# An antibody Fv against a bacterial antibiotic biosynthesis monooxygenase

A phenylalanine on one strand of the target, a bacterial antibiotic biosynthesis monooxygenase, stood out at this site, with hydrophobic side chains from the antibody's light chain gathered around it. Every statement about binding here comes from a computed assessment of a modelled structure, and nothing was measured.

Target sequence: MNAHKVIIAGWFTVDPSKRDEVVKAHEDLVKRARQTPGCLDLAITADPVDPARINNFEFWQSEEDLQSFRAVANPPKQITPMLRVEMLKHEIDKSGPPF

Starting Fv: VH: EVQLVESGGGLVQPGGSLRLSCAASGFTFSNYGMNWVRQAPGKGLEWVGEIRTFRGKETTHYAESVKGRFTISRDDSKNSLYLQMNSLKTEDTAVYYCARGIEFTPGGITYNGIMDPWGQGTTVTVSS VL: DIVMTQTPLSLSVTPGQPASISCKSSQSLWFGFLFDALNWVLQKPGQSPQRLIYEASFRDSGVPDRFSGSGSGTDFTLKISRVEAEDVGVYYCMQTLELPTFGQGTKLEIK

Predicted structure:
Amino acid sequence: MNAHKVIIAGWFTVDPSKRDEVVKAHEDLVKRARQTPGCLDLAITADPVDPARINNFEFWQSEEDLQSFRAVANPPKQITPMLRVEMLKHEIDKSGPPF
Amino acid sequence: EVQLVESGGGLVQPGGSLRLSCAASGFTFSNYGMNWVRQAPGKGLEWVGEIRTFRGKETTHYAESVKGRFTISRDDSKNSLYLQMNSLKTEDTAVYYCARGIEFTPGGITYNGIMDPWGQGTTVTVSS
Amino acid sequence: DIVMTQTPLSLSVTPGQPASISCKSSQSLWFGFLFDALNWVLQKPGQSPQRLIYEASFRDSGVPDRFSGSGSGTDFTLKISRVEAEDVGVYYCMQTLELPTFGQGTKLEIK
């Protein structure tokens, strides 16, 4: 496969008292994304170690598929401000079995 | 109190050069990216460029209208941001503002401080 | 570049009445589907710009609660529930998802 698959990976932190509420609010978006052609995977999950941290993993067949979903994503209403963020887009040169 | 104060504006002929300064106080300057924004007379705000750190590496980005002519730099020991403007054109006439960018910390980026605060501005007039 | 389009470009309001400003972006401003990278900035006459709203809906410290931001994705609104004389100036929306861009500005005047 040519190297135009895209991973967007990173994390956010929020008020730890709100973190689980924010994660739960994204359940519908994650379900809809995983049913979308061109979404290879999407996860928005609570970090098991840091109670303020939300992990974000997105894997897309192409940049075009990513942008198409963003246009109709309809994410939940934001409950609380983001405190810290780290996010990177990775363009995939090669993809295959891990072993 | 967080403050940004621009200086160095003035009258210059087309093709000339000017260097603007922005003096920062009231915060840890080295932790923040910084922006230049301009406003031509009677017009809206236009972003000019930024200087920031990404994973320990200083990077700059510029609006297409100024790329190749303007250079942003900083001196963290003097809490100062600079804009070197070369090959000036009449359309560069504007009030130039500096504005604080995102904060970089060992624990990630503090995004909610972007473009806050702004300085008072310094006027650049490019005219023959 | 992400194009930001504001409407109206000018607003004349009787003191005590509400005002509403629309901002539309040429593409979604979602950052990882958790926040909108959309800000509102006010420039009062003879003053430098000051940020009012960040992440589409959160007021900066010292901003009166008569200001509220709403919307998501590509469609955003700034509302002033009861306009006061001190609210005059030019309001800009600004995206910070990528290289920043501003709307054209909306001039608010007292009628």

The prefixes H: and L: mark the binder's heavy and light chains, and unprefixed residues belong to the target. Numbering runs sequentially along each chain, with no antibody scheme applied.

At the start, CDR-L1 covered that phenylalanine, Phe12, and reached the helices bearing His26 and Arg70. CDR-L2 lay against the loop from Gln78 to Met82, while CDR-H3 hydrogen-bonded to the strand at Arg84 and Val85.

## The light-chain loops

L:F35I was predicted to weaken binding greatly. The phenylalanine in CDR-L1 had rested against Phe12 and Met82, whereas isoleucine reached only Met82. Nearby, L:Phe33 traded Leu29 and Glu58 for Phe12 and Asn56, and L:Trp30 lost its backbone hydrogen bond to Arg70. The ring probably helped seat the whole loop.

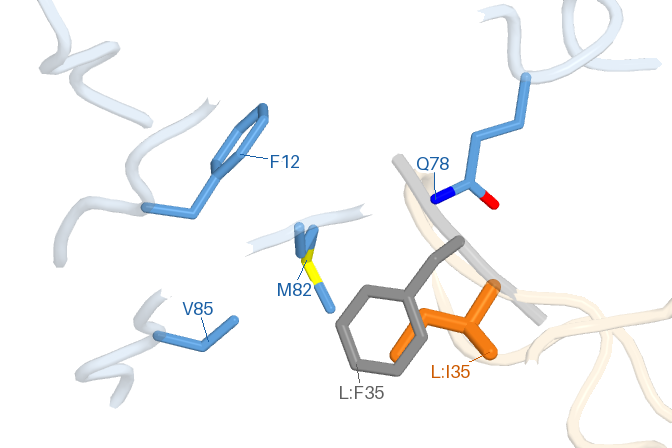
L:F35I, with the old side chain in gray, the new one in orange, and target residues Phe12, Gln78, Met82 and Val85 in blue. Only one of the repeated predictions is pictured each time, with dashes for its possible hydrogen bonds; the description keeps to bonds found in a majority of the models.

For L:W30E/L:E55M, the prediction was weaker binding than the start. L:Glu30 still touched Pro75 but lacked the backbone hydrogen bond to Arg70. In CDR-L2, methionine lay against Pro81 and Met82 without replacing the glutamate's hydrogen bonds to Gln78 and the Met82 backbone. Those polar losses were a plausible cause, although neither mutation was tested alone.

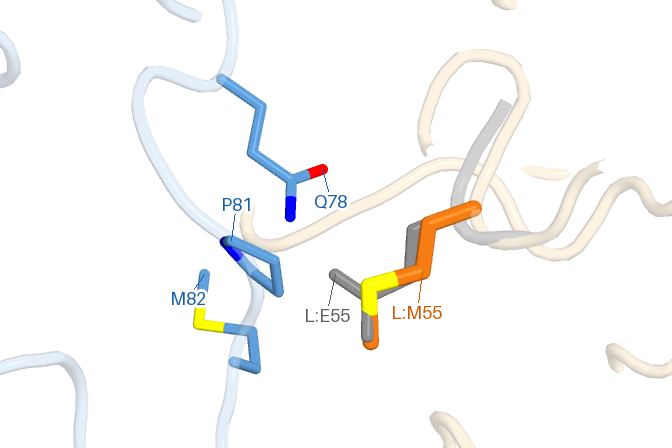
L:E55M beside target residues Gln78, Pro81 and Met82.

A large weakening of binding was predicted for L:F33R. The phenylalanine had occupied a pocket lined by Leu29, Glu58, Phe69, Arg70, Ala73 and Pro75, with a backbone hydrogen bond to His26. The arginine variant could not be placed reliably, so its contacts were unknown. A long, charged side chain may have suited this largely nonpolar pocket poorly.

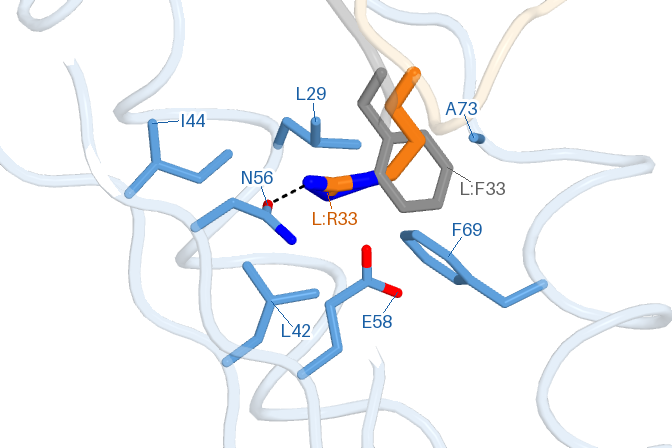
L:F33R with target residues including Leu29, Glu58, Phe69 and Ala73.

L:S28G/L:E55R was also predicted to weaken binding sharply. Glycine gave up the serine's contacts with Arg70, and L:Arg55 kept only the hydrogen bond to the Met82 backbone. The binder shifted, moving the backbone pairing of H:Ile109 from Val85 to Met87 and separating H:Thr105 from Arg84. Either a looser CDR-L1 or the charge reversal could have been responsible.

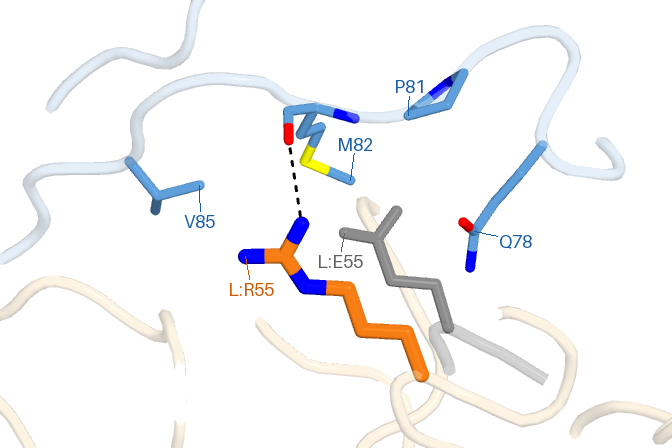
L:E55R near target residues Gln78, Pro81, Met82 and Val85.

L:W30R was predicted to strengthen binding and became the best design so far. Arginine lay against Pro75 as tryptophan had, while the backbone hydrogen bond to Arg70 was absent from this model. The contacts therefore did not explain the gain, though a flexible, polar side chain may have been easier to accommodate beside this target loop.

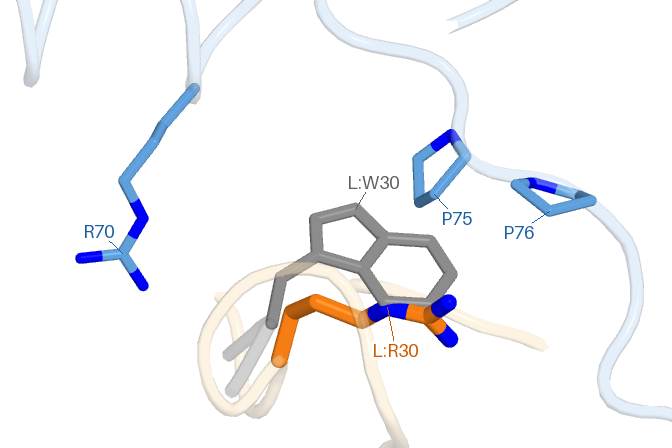
L:W30R next to target residues Arg70, Pro75 and Pro76.

On that background, L:F33W left predicted binding about the same and was not kept. Tryptophan preserved the phenylalanine's pocket contacts, reached Ile44 and formed a hydrogen bond to Glu58. The pocket apparently had room for a larger aromatic ring, but the added contacts brought no clear benefit.

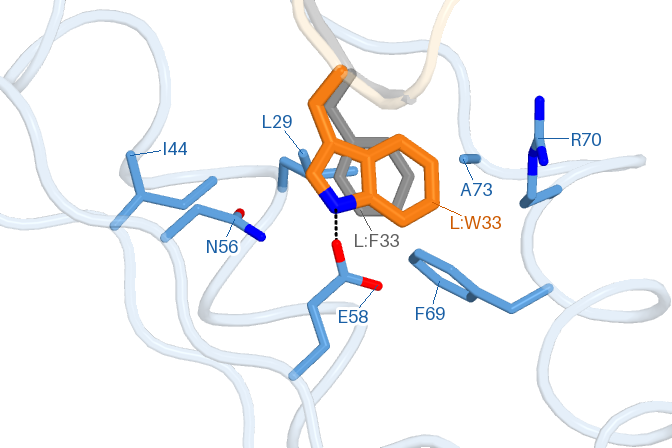
L:F33W among target residues including Leu29, Ile44, Glu58 and Phe69.

## CDR-H3 and the neighbouring light-chain positions

The pair H:T110I/L:F31M was predicted to weaken binding relative to the L:W30R design. In CDR-H3, isoleucine pressed against Arg84, where threonine had only grazed Leu83 and Arg84. L:Met31 lost the phenylalanine's contact with Val85 and found no stable partner, and H:Asn112 lost its hydrogen bond to the Met82 backbone. The cost could not be assigned to either mutation.

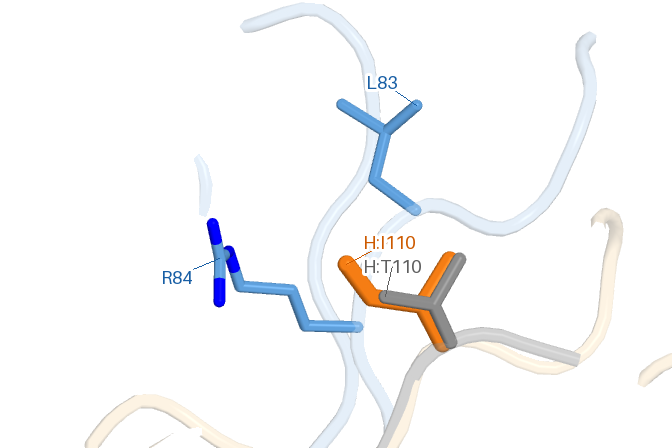
H:T110I beside target residues Leu83 and Arg84.

Predicted binding also weakened with H:I109T/L:L34A. H:Thr109 retained the main-chain hydrogen bond with Val85, which needed no particular side chain. L:Ala34 still met Phe12 and Met82 but fell short of Val85, which leucine had reached. Both mutations removed hydrophobic surface, and either may have loosened the fit.

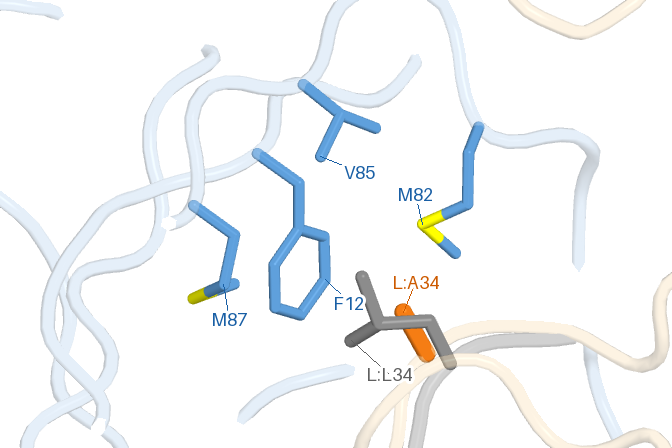
L:L34A with target residues Phe12, Met82, Val85 and Met87.

H:G107W/H:T110F was predicted to weaken binding. Despite its size, H:Trp107 only brushed Trp11 and Arg84, as glycine had. H:Phe110 made fuller contact with Leu83 and Arg84, but the hydrogen bonds from H:Thr105 to Arg84 and from H:Asn112 to the Met82 backbone disappeared. The added bulk seemed to disturb the polar contacts of CDR-H3.

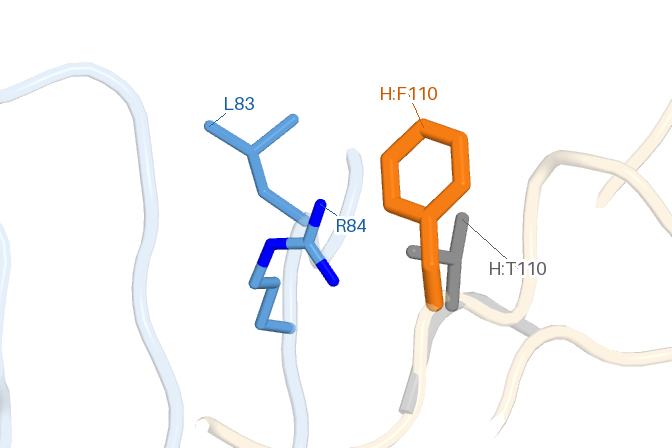
H:T110F next to target residues Leu83 and Arg84.

With L:R30P/L:Y54M, binding was predicted to weaken severely. Proline left Pro75 and only skimmed Arg70, while methionine kept little of the framework tyrosine's contact with Pro81. The binder moved, H:Thr105 switched from Arg84 to Glu86, and H:Ile109 lost its pairing with Val85. Proline's restricted backbone may have reshaped CDR-L1, though the missing tyrosine ring could also have contributed.

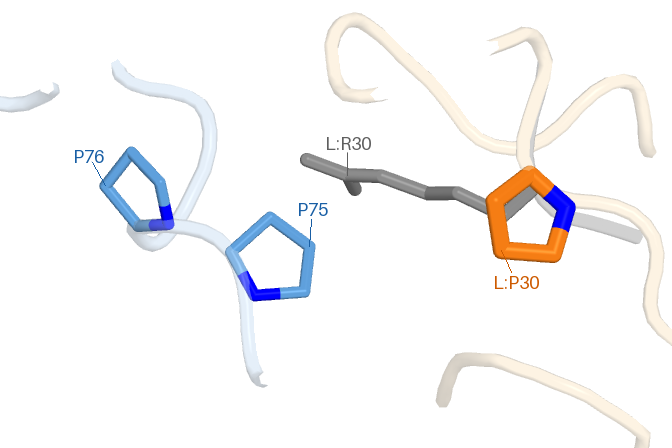
L:R30P near target residues Pro75 and Pro76.

H:T110S/L:A37L was predicted to strengthen binding, and both mutations joined L:W30R in the best design so far. Serine, like threonine, made only glancing contact with Leu83 and Arg84. Leucine in CDR-L1 just reached Met82, where alanine had no lasting contact. Around them, H:Ile109 settled against Val85, H:Tyr111 against Met82 and L:Phe31 against Phe12, while L:Leu34 withdrew from Met82 and Val85. The benefit may have come from this repacking, with neither mutation isolated as its source.

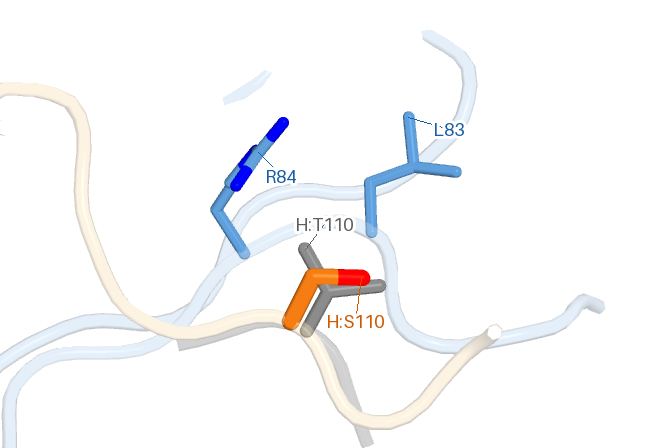
H:T110S alongside target residues Leu83 and Arg84.

H:G107E/L:L37M strengthened predicted binding further and was carried forward. Methionine rested properly against Met82, perhaps because its unbranched chain could extend farther than leucine's. H:Glu107 stayed at the fringe of Trp11 and Arg84. Its negative charge might have complemented Arg84 from a distance, but it formed no salt bridge, and the two contributions were not separated.

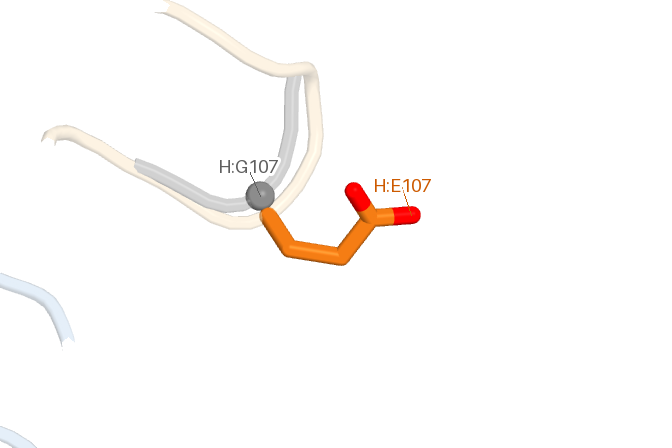
H:G107E, with no target residue close enough to be drawn.

## The Pro81 loop, the Phe69 pocket and the Arg84 strand

Against this new background, L:F58Q was predicted to weaken binding. The CDR-L2 phenylalanine had spanned Gln78, Thr80 and Pro81, whereas glutamine held only Pro81. L:Tyr54 and L:Glu55 also lost their packing against Pro81, suggesting that the flat ring helped keep its neighbours on the target loop.

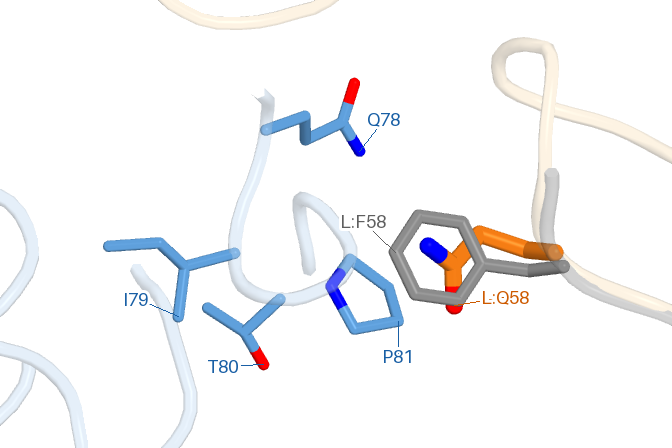
L:F58Q beside target residues Gln78, Ile79, Thr80 and Pro81.

Much weaker binding was predicted for L:F33H/L:F58L. Histidine hydrogen-bonded to Asn56 and Glu58 and touched Leu29 and Ile44, but lost Leu42, Trp60, Phe69, Arg70, Ala73 and the backbone bond to His26. L:Leu58 no longer reached Thr80, and CDR-H3 lost contacts with Met82, Arg84 and Val85. The new polar bonds probably could not replace a well-filled pocket, although the leucine may have shared the cost.

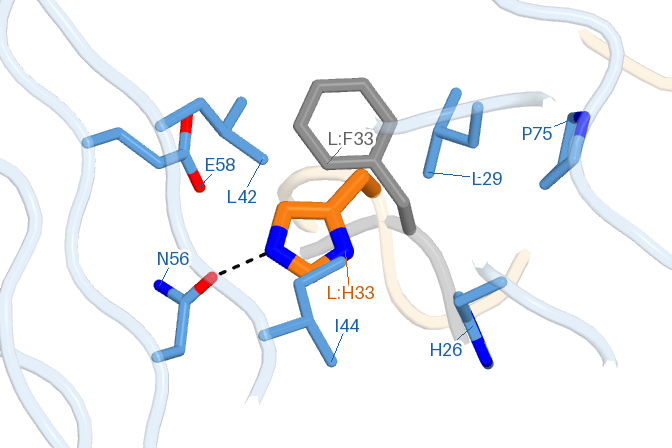
L:F33H among target residues including His26, Leu29, Asn56 and Glu58.

H:E107Y/L:F35L was predicted to weaken binding. Tyrosine remained as marginal to Trp11 and Arg84 as glutamate had been. L:Phe35 had by now been contacting Phe12, Val14, Gln78, Pro81 and Met82, and leucine kept only Met82. CDR-H3 again lost contacts. The resemblance to L:F35I pointed toward the missing ring, without excluding an effect from the lost charge.

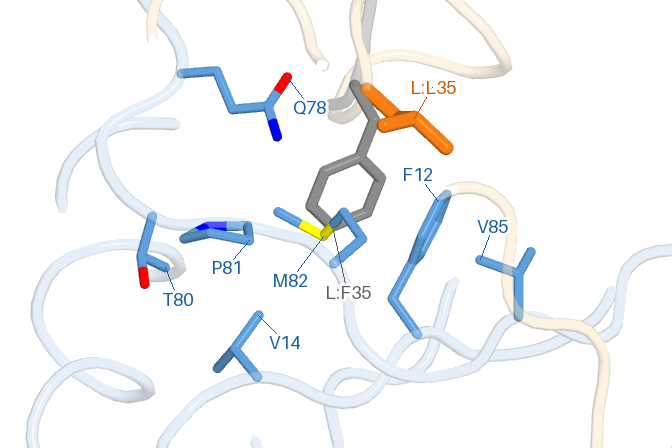
L:F35L with target residues including Phe12, Val14, Gln78, Pro81 and Met82.

H:S110R made no appreciable difference to predicted binding, so serine stayed. Arginine packed against Arg84, which serine had scarcely touched, but this brought like charges together. Arg84 lost its salt bridge with H:Glu103 and its hydrogen bond to the H:Gly108 backbone. The extra packing may have roughly offset these losses.

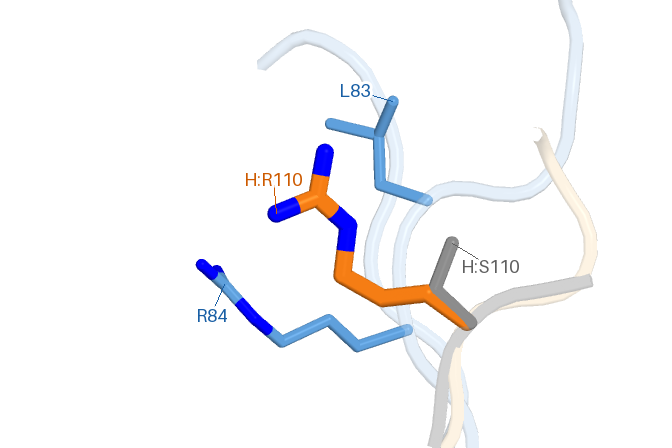
H:S110R near target residues Leu83 and Arg84.

The prediction for L:F58I was weaker binding. Like glutamine, isoleucine kept Pro81 but lost Gln78 and Thr80, and L:Tyr54 and L:Glu55 again came away from Pro81. Since a polar and an aliphatic replacement behaved alike, the ring's broad shape probably mattered more than hydrophobicity alone.

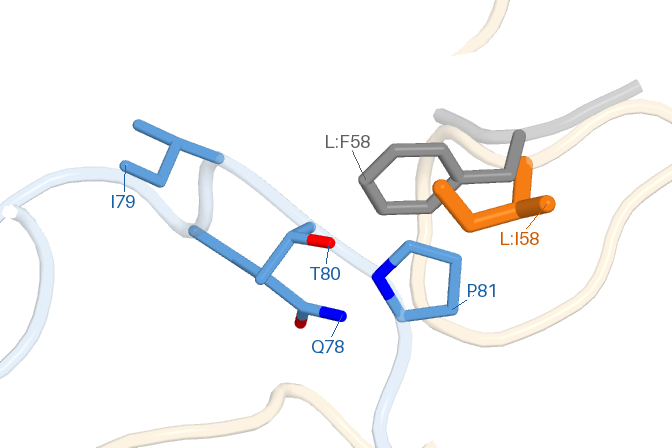
L:F58I alongside target residues Gln78, Ile79, Thr80 and Pro81.

## The interface as a whole

The best design overall carried H:G107E/H:T110S/L:W30R/L:A37M relative to the start. Together these mutations were predicted to strengthen binding greatly, and the interface was modelled with confidence. In that model, L:Arg30 touched Pro75, made the backbone hydrogen bond to Arg70 and also bonded to the Pro76 backbone.

Final Fv: VH: EVQLVESGGGLVQPGGSLRLSCAASGFTFSNYGMNWVRQAPGKGLEWVGEIRTFRGKETTHYAESVKGRFTISRDDSKNSLYLQMNSLKTEDTAVYYCARGIEFTPEGISYNGIMDPWGQGTTVTVSS VL: DIVMTQTPLSLSVTPGQPASISCKSSQSLRFGFLFDMLNWVLQKPGQSPQRLIYEASFRDSGVPDRFSGSGSGTDFTLKISRVEAEDVGVYYCMQTLELPTFGQGTKLEIK

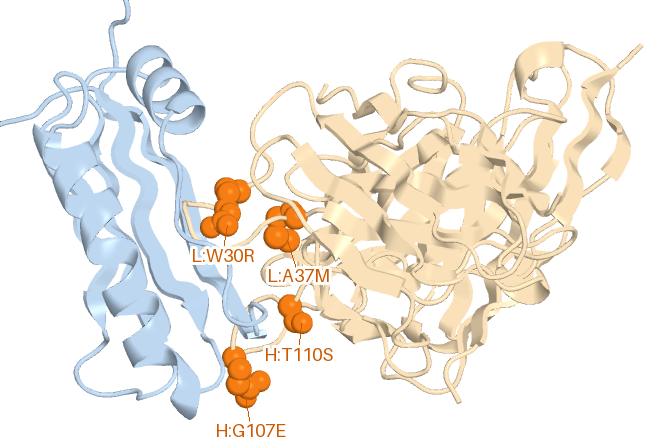
The final complex, with the target in pale blue, the binder in pale orange and the side chains that differ from the start as orange spheres.

The predictions favored a binder anchored by light-chain aromatic rings: phenylalanine or tryptophan at L:33 in the pocket by Leu29 and Phe69, phenylalanine at L:35 against Phe12 and Met82, and phenylalanine at L:58 across the Pro81 loop. Arginine was preferred at L:30. Less directly, paired mutations supported methionine at L:37, hydrophobic bulk from L:Phe31, L:Leu34 and L:Tyr54, and the hydrogen bonds of L:Glu55.

Along the target strand, the favored CDR-H3 paired the H:Ile109 backbone with Val85 and offered Arg84 polar partners in H:Glu103, H:Thr105 and the H:Gly108 backbone, with H:Glu107 nearby and serine sufficient at H:110. The predictions argued against charged or small polar residues at L:33, nonaromatic replacements at L:35 or L:58, and combinations that added hydrophobic bulk at H:107 or H:110 or pulled the CDR-H3 backbone away from Val85.